Reshaping a nanobody against a putative pterin-4-alpha-carbinolamine dehydratase

The target, a putative pterin-4-alpha-carbinolamine dehydratase: MPRLSEAEIAEQLAQRPDWSLENNEIVRTFRLANFPAAIAFVTHVAFLAEAAGHHPDIDIRYNRVRLALTTHDAGGLTEKDFALAAAIDEIMG

The starting nanobody: QVQLQESGGGLVQAGGSLRLSCAASGRTSGLKTMGWFRQAPGKEREFVAAIQLIYGALYDADSVKGRFAISRDNAKNTVYLQMNSLKPEDTAVYYCAASSGRGPYDNPERYAYWGQGTQVTVSS

Co-folded model of the target and the binder:
Amino acid sequence: MPRLSEAEIAEQLAQRPDWSLENNEIVRTFRLANFPAAIAFVTHVAFLAEAAGHHPDIDIRYNRVRLALTTHDAGGLTEKDFALAAAIDEIMG
Amino acid sequence: QVQLQESGGGLVQAGGSLRLSCAASGRTSGLKTMGWFRQAPGKEREFVAAIQLIYGALYDADSVKGRFAISRDNAKNTVYLQMNSLKPEDTAVYYCAASSGRGPYDNPERYAYWGQGTQVTVSS
């Protein structure tokens, strides 16, 4: 998967305003009702990631879940990162 | 087909607290989000807070962060707005809203269902 240019990244992020660019990653933090809800959400994300063959970094702090996406093999962001971000956004409606 | 009923409004002194409730009834199985908006006289309706009903994702406006908290009960047909450290500028009619659709959580057009509102008055 080829690394996206800065212009392509900007175009993709315009479509996904809840995600932000941080150090060659796209990041979104979710605040859930409680810890079990955070774990359930992460489990849902895990199924999406496994089906996509592409996995986020996941940081769970009680009811806060930080998801970070990048493509290490490409040294930056690819279409895989934004495709998974879109699927994750669909969980929330 | 979905009815929303707010309660818990009233008069309170600055620095005080109130807890608003919103009970949803009718065909609630398709609801995805519930939230609170407020409207002061002469102002546009303002987003306060919302909760996503599947995983409980929480959203709140910057003006109320750290002071207001949205939550839901285990029965999932009632949401609450806990309002602490109240200020005179929080005086408004507070509306419960619910959505089965998509869109930004802070956009009133996302929400198809609205309650009648409950008055909150914060005196100095």
């Amino acid at each position: 998967m080829p690394r996206l240019s800065e212009a392509e990244i900007a175009e993709q992020l315009a479509q996904r305003p809840d995600w932000s660019l941080e150090n060659n990653e796209i990041v979104r933090t979710f605040r859930l009702a409680n810890f079990p809800a955070a774990i359930a959400f992460v489990t849902h994300v895990a199924f999406l990631a496994e089906a996509a063959g592409h996995h986020p970094d996941i940081d769970i702090r009680y009811n806060r879940v930080r998801l970070a996406l990048t493509t290490h093999d490409a040294g930056g962001l690819t279409e895989k990162d934004f495709a998974l971000a879109a699927a994750i956004d669909e969980i929330m409606g | 087909q979905v009815q929303l009923q707010e309660s818990g409004g009233g008069l309170v002194q600055a620095g005080g607290s109130l807890r608003l409730s919103c009970a949803a009834s009718g065909r609630t199985s398709g609801l995805k989000t519930m939230g609170w908006f407020r409207q002061a006289p002469g102002k546009e309706r303002e987003f306060v807070a919302a909760i996503q009903l599947i995983y409980g994702a929480l959203y709140d406006a910057d003006s109320v962060k750290g002071r207001f908290a949205i939550s839901r009960d285990n029965a999932k047909n009632t949401v609450y707005l806990q309002m602490n450290s109240l200020k005179p500028e929080d005086t408004a009619v507070y509306y419960c809203a619910a959505s089965s659709g998509r869109g930004p959580y802070d956009n009133p057009e996302r929400y198809a269902y609205w309650g009648q509102g409950t008055q909150v008055t914060v005196s100095s």

The site spans a target strand and loop at Arg31 to Ala33, and helical surfaces carrying Ala40, Phe41, His44, Ile91 and Met92. The nanobody's CDR2 loop covers most of it, while CDR3 reaches the target's Glu90 and Gly93. Numbering is sequential along each chain, with no antibody scheme.

Every structure and outcome here is computed, not measured. Each round mutates the best nanobody so far, the incumbent, and is judged against it.

What do Y55R and L58A do? Binder Tyr55 rests against target Ala40, Phe41 and Ile91 and hydrogen-bonds to His44, while binder Leu58 lies along target Arg31 to Ala33. The pair is predicted to weaken binding. No reliable pose emerges, perhaps because both mutations sacrifice hydrophobic contact.

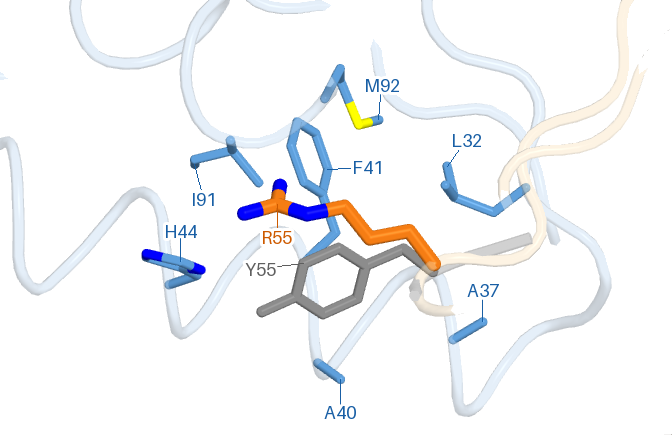
Y55R laid onto the earlier pose near target Phe41 and His44, with the old side chain gray, the new one orange and target residues blue. Only one of the repeated predictions is pictured each time, with dashes for its possible hydrogen bonds; the text counts only contacts that most of the models share.

How about Y55V with R102N? Besides that tyrosine, this replaces the arginine forming a salt bridge with target Glu90. Predicted affinity decreases, and the binder's placement becomes uncertain. Valine probably falls short of the helices, and asparagine has no charge to offer.

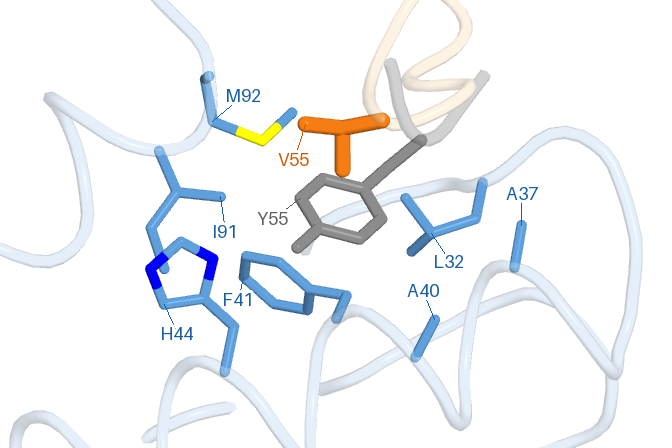
Y55V beside target Ala40, Phe41 and His44.

What happens with Y55L, A57V and R110K? The tyrosine changes along with binder Ala57, which touches target Met92, and binder Arg110, which grazes target Gly93. The set is predicted to be harmful and yields no dependable structure. Leucine's hydrophobicity may be no substitute for a ring and hydroxyl.

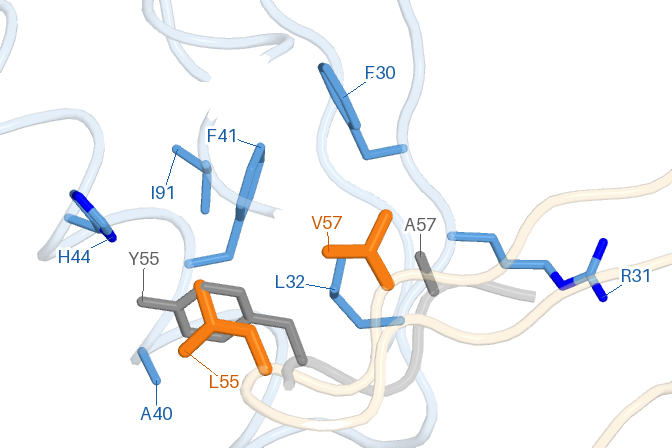
Y55L and A57V near target Leu32, Phe41 and His44.

Do Y59E and R110Q matter? Binder Tyr59 only brushes target Arg28, Arg31 and Met92, and binder Arg110 is similarly peripheral. They are predicted to diminish binding. No trustworthy pose results, which such faint contacts do not explain.

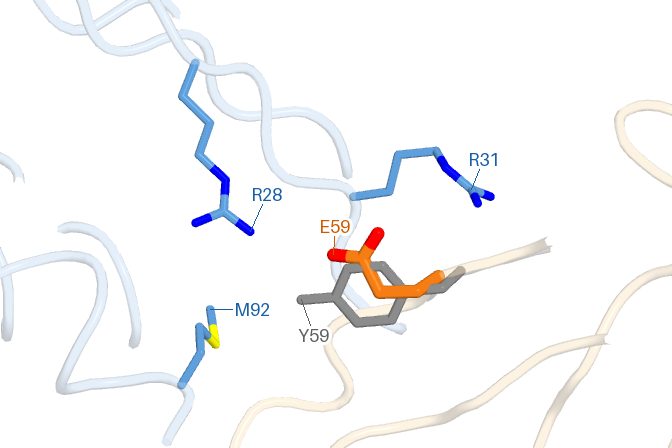
Y59E among target Arg28, Arg31 and Met92.

What about I54L and L58Y? Binder Ile54 has no steady partner, while Leu58 pairs its backbone with target Arg31 and leans on Leu32 and Ala33. This combination is predicted to strengthen binding and replaces the starting design as incumbent. The new Tyr58 keeps the pairing and adds a hydrogen bond to target Arg31, which may outweigh looser contact between binder Ala57 and target Met92. Neither mutation is tested alone.

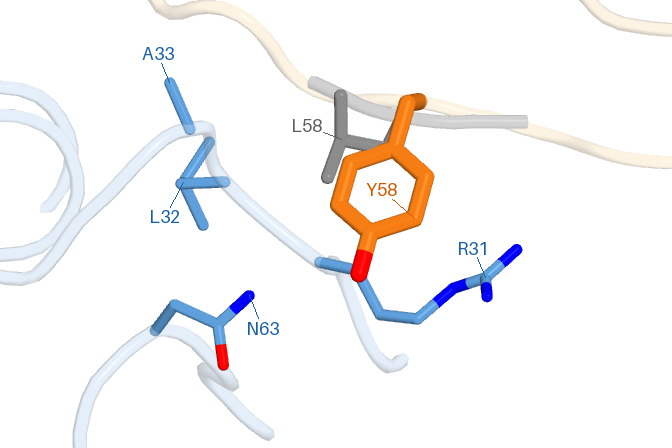
L58Y alongside target Arg31, Leu32 and Asn63.

How do A57R and Y58F fare? Binder Ala57 now skims target Arg31 to Ala33 and Met92, next to Tyr58 and its hold on the strand. Predicted affinity decreases sharply, with no convincing pose. Arginine may crowd this spot, though the missing hydroxyl could also count.

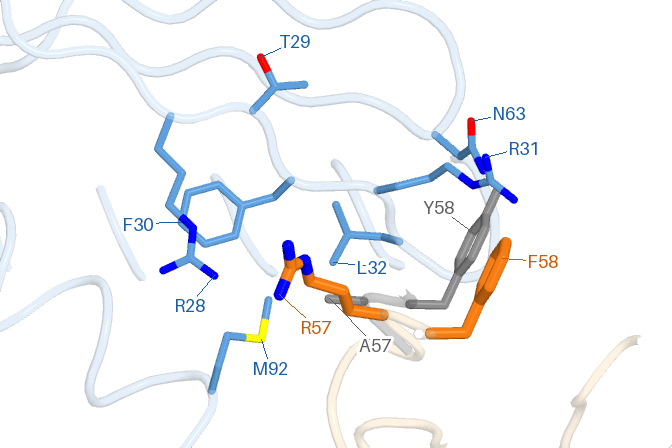
A57R and Y58F near target Phe30, Arg31 and Met92.

And A57I with Y58R, replacing the same two strand-facing residues? These are predicted to destabilize the complex greatly. The binder finds no clear position, plausibly because isoleucine is bulky and the new arginine is repelled by target Arg31.

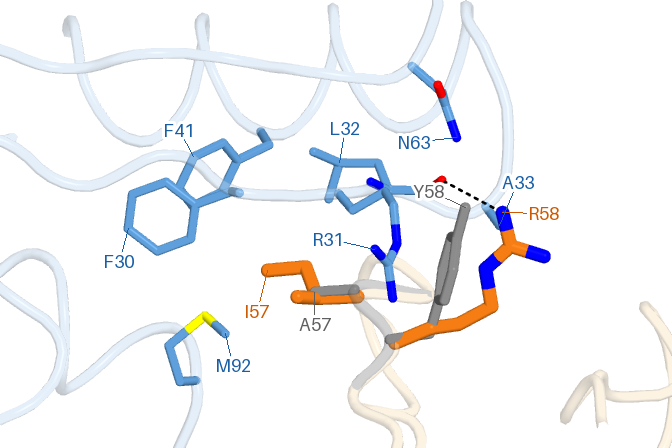
Y58R and A57I near target Arg31, Leu32 and Met92.

What comes of Q52H and Y55F? Binder Gln52 hydrogen-bonds to the backbone of target Ile91 and touches Met92, while binder Tyr55 bonds to target His44. The result is a large decrease in predicted affinity, without a settled pose. Phenylalanine lacks the hydroxyl for the histidine bond, a likely cost, but Q52H may share the blame.

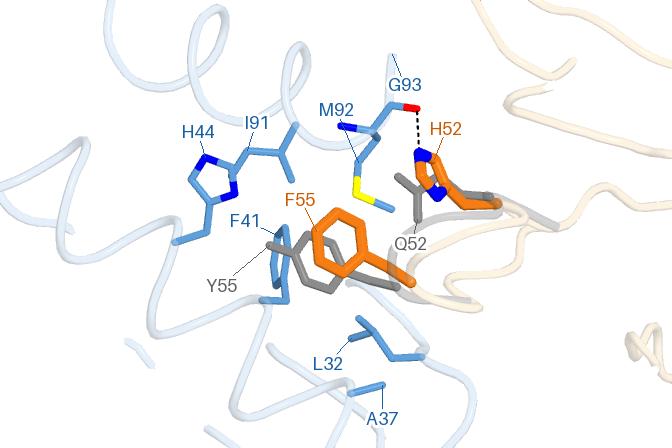
Y55F and Q52H by target His44, Ile91 and Met92.

What if Y55F comes with G56Y instead? Binder Gly56, like Tyr55, makes a backbone hydrogen bond with target Ala33. This is predicted to be very harmful, and the geometry is unresolved. The hydroxyl is again absent, and replacing flexible glycine with a large ring may strain the loop.

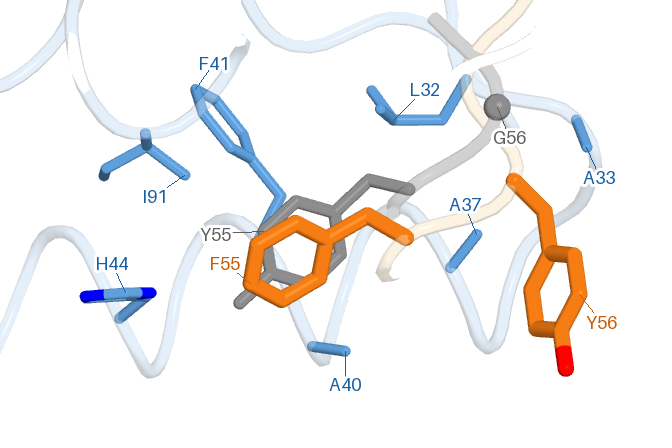
Y55F and G56Y by target Ala33, Phe41 and His44.

Where do L31I and Y105R lead? Binder Leu31, in CDR1, makes no lasting contact, while Tyr105, in CDR3, hydrogen-bonds to the backbone of target Met92 and Gly93. Together they are predicted to boost binding, and both are kept. Binder Arg105 forms a salt bridge with target Asp18, which plausibly repays the cost of sitting near the target's positive Arg28.

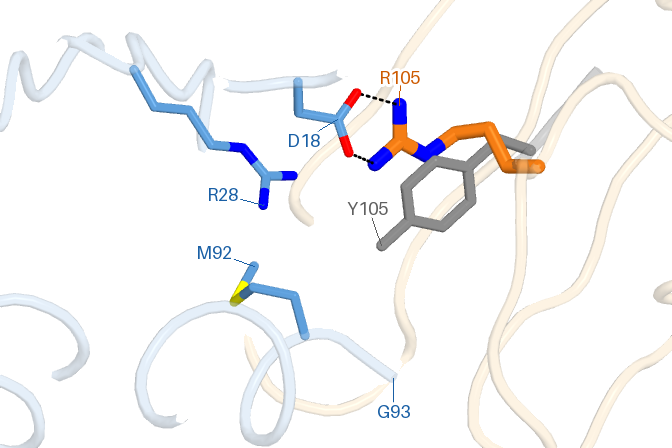
Y105R with target Asp18, Arg28, Met92 and Gly93.

What is the effect of T33A, Q52I and P108E? Binder Thr33 grazes target Met92, binder Gln52 bonds to the backbone of target Ile91, and binder Pro108 has no steady contact. Predicted affinity increases greatly, making this the incumbent. Binder Ile52 sits against target Met92, and binder Ala57 regains its contact there. A more hydrophobic setting probably suits the methionine, though no single mutation can take the credit.

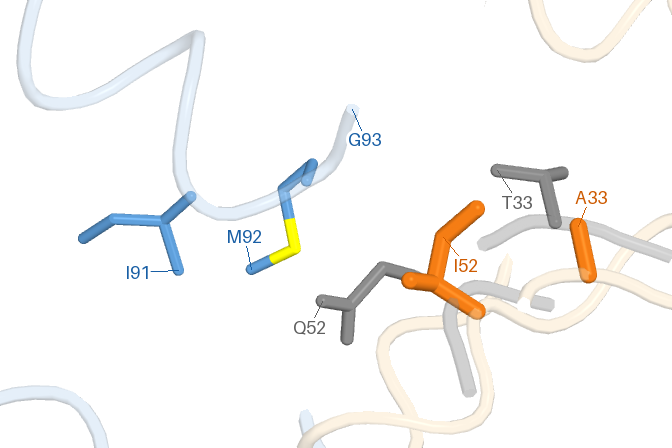
Q52I and T33A near target Ile91 and Met92.

How does the complex respond to G56R and R105K? Binder Gly56 holds the backbone of target Ala33, and binder Arg105 pairs with target Asp18. The mutations are predicted to destabilize it severely, leaving no credible pose. Lysine keeps the charge but has less reach, and arginine may fit poorly in the glycine's place.

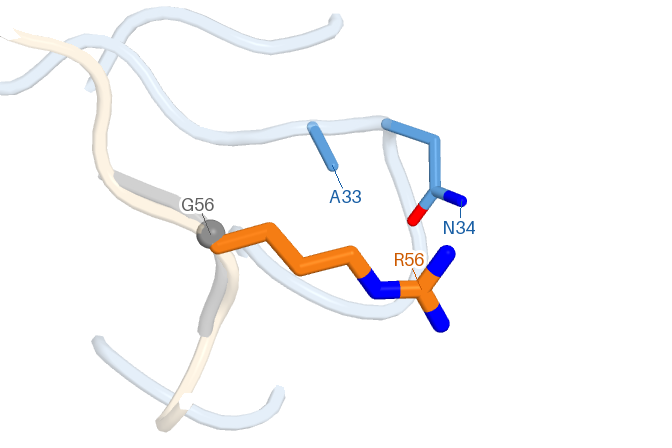
G56R next to target Ala33 and Asn34.

What do Y59R and R110L bring? Binder Tyr59 now hydrogen-bonds to target Arg28, while binder Arg110 skims target Met92 and Gly93. They are predicted to weaken binding. Binder Arg59 bridges to target Asp18, but binder Arg105 loses that bridge. The design seems merely to trade partners while bringing more positive charge near target Arg28.

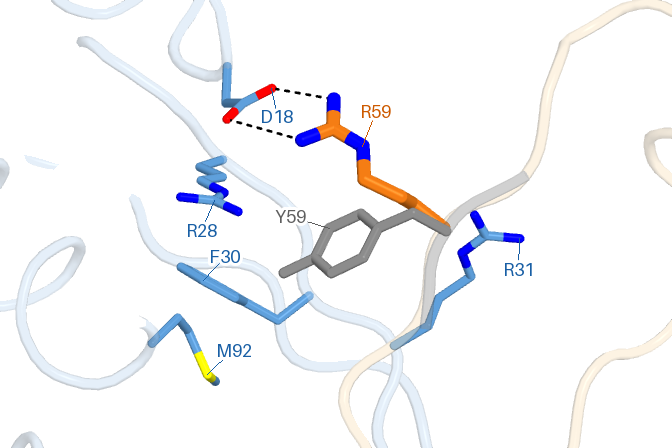
Y59R near target Asp18 and Arg28.

How about L54I with Y55H? Binder Leu54 lightly touches target Ile91 and Met92, while binder Tyr55 nestles among target Leu32, Ala40, Phe41 and Ile91. Predicted affinity decreases steeply, and no firm placement emerges. Histidine, shorter and more polar, probably fills this hollow poorly.

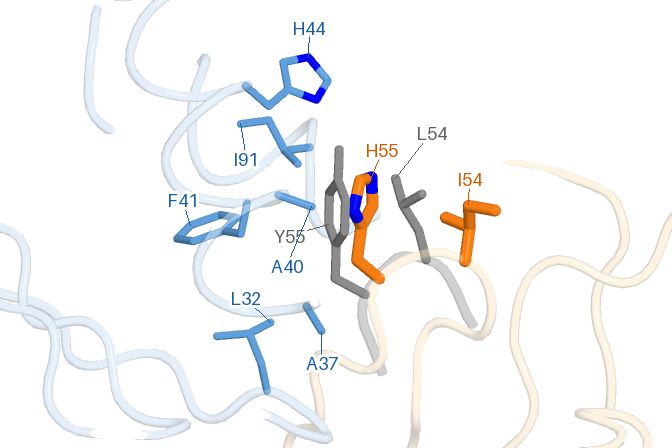
Y55H and L54I near target Phe41, His44 and Ile91.

What follows from A57Q and R105N? The old residues contact target Met92 and Asp18, respectively. The pair is predicted to diminish binding greatly. Binder Gln57 fits against target Phe30 and Met92, but binder Tyr58 slips off target Leu32, and binder Asn105 finds no partner. The lost salt bridge and disturbed strand contact could both contribute.

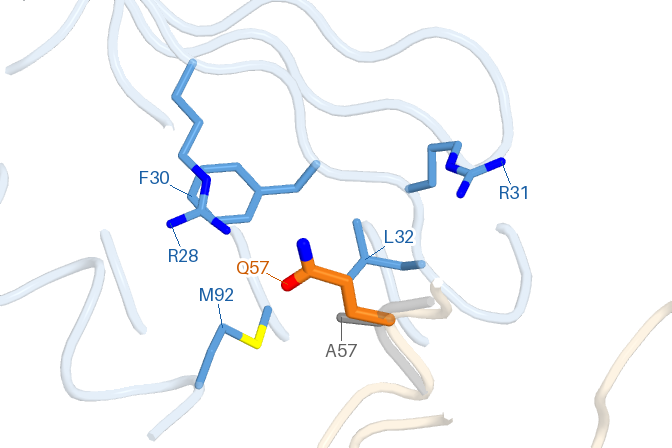
A57Q beside target Phe30, Leu32 and Met92.

Do G56E and Y58L change things? Binder Gly56 bonds to target Ala33, and binder Tyr58 lies on target Arg31 and Leu32, now also hydrogen-bonding to Asn63. The change is predicted to be harmful. Both replacements keep their backbone pairing, but the bond to target Asn63 disappears. Binder Ile52 and Tyr55 also lose their packing against target Met92 and Ile91, respectively, suggesting that the loop shifts.

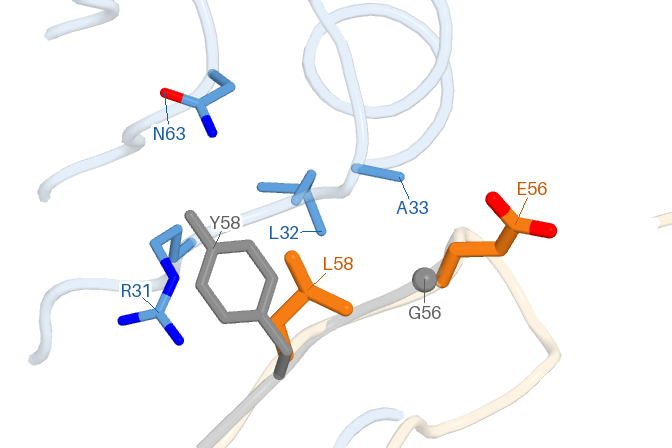
Y58L and G56E along target Arg31, Ala33 and Asn63.

What about Y59D and G103A? Binder Tyr59 bonds to target Arg28, and binder Gly103 just reaches target Gly93. They are predicted to weaken binding substantially. Binder Asp59 gains a salt bridge with target Arg31, and binder Ala103 meets target Met92. These gains apparently cannot offset losing the bond to target Arg28 and a hydrogen bond between binder Tyr58 and target Arg31.

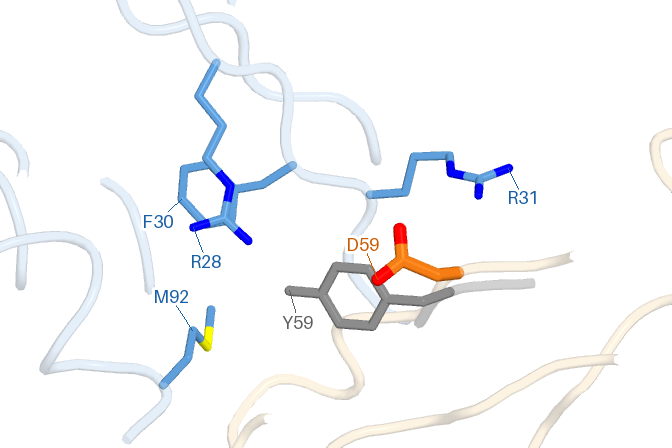
Y59D near target Arg28 and Arg31.

How do L54I and R102M turn out? Binder Leu54 is marginal to the interface, while Arg102 pairs with target Glu90 and rests on Gly93. Predicted affinity decreases. Binder Ile54 stays marginal, and Met102 still touches target Gly93, so the missing salt bridge is the likelier cause.

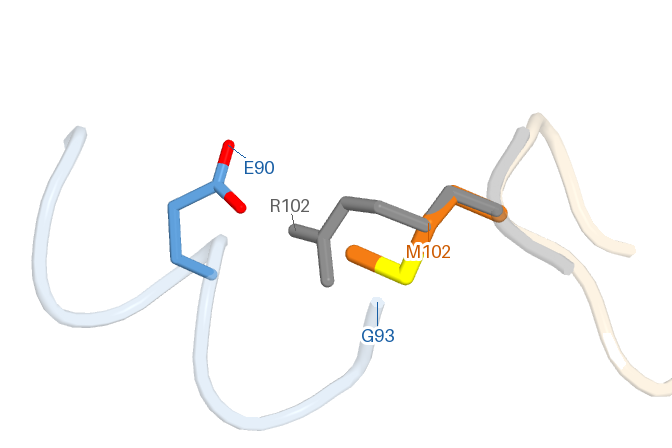
R102M beside target Glu90 and Gly93.

The best design overall carries L31I, T33A, Q52I, I54L, L58Y, Y105R and P108E. It has a confidently modelled interface and is predicted to bind far more strongly than the starting nanobody.

Its sequence: QVQLQESGGGLVQAGGSLRLSCAASGRTSGIKAMGWFRQAPGKEREFVAAIILLYGAYYDADSVKGRFAISRDNAKNTVYLQMNSLKPEDTAVYYCAASSGRGPRDNEERYAYWGQGTQVTVSS

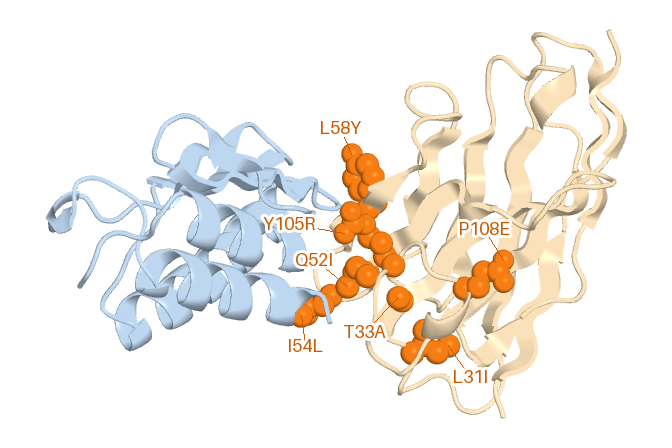
The final complex, with the target pale blue, the binder pale orange and side chains that differ from the start as orange spheres.

The predictions favor a CDR2 that pairs its backbone with target Arg31 and Ala33 while covering the hydrophobic surface nearby. Tyrosine suits binder position 55, offering a ring for the helices and a hydroxyl for target His44. It also suits positions 58 and 59, where it hydrogen-bonds to target Asn63 and Arg28. Position 56 favors glycine, while a hydrophobic isoleucine at 52 and a small alanine at 57 cover target Met92. Around this core, the models favor complementary charges: binder Asp60, Arg102 and Arg105 opposite target Arg31, Glu90 and Asp18.

The predictions argue against replacing binder Tyr55 or Tyr59, enlarging positions 56 or 57, or giving up either salt-bridging arginine. They also caution against gaining a salt bridge at the expense of existing bonds. Because the mutations always come in groups, each single-position preference remains an inference.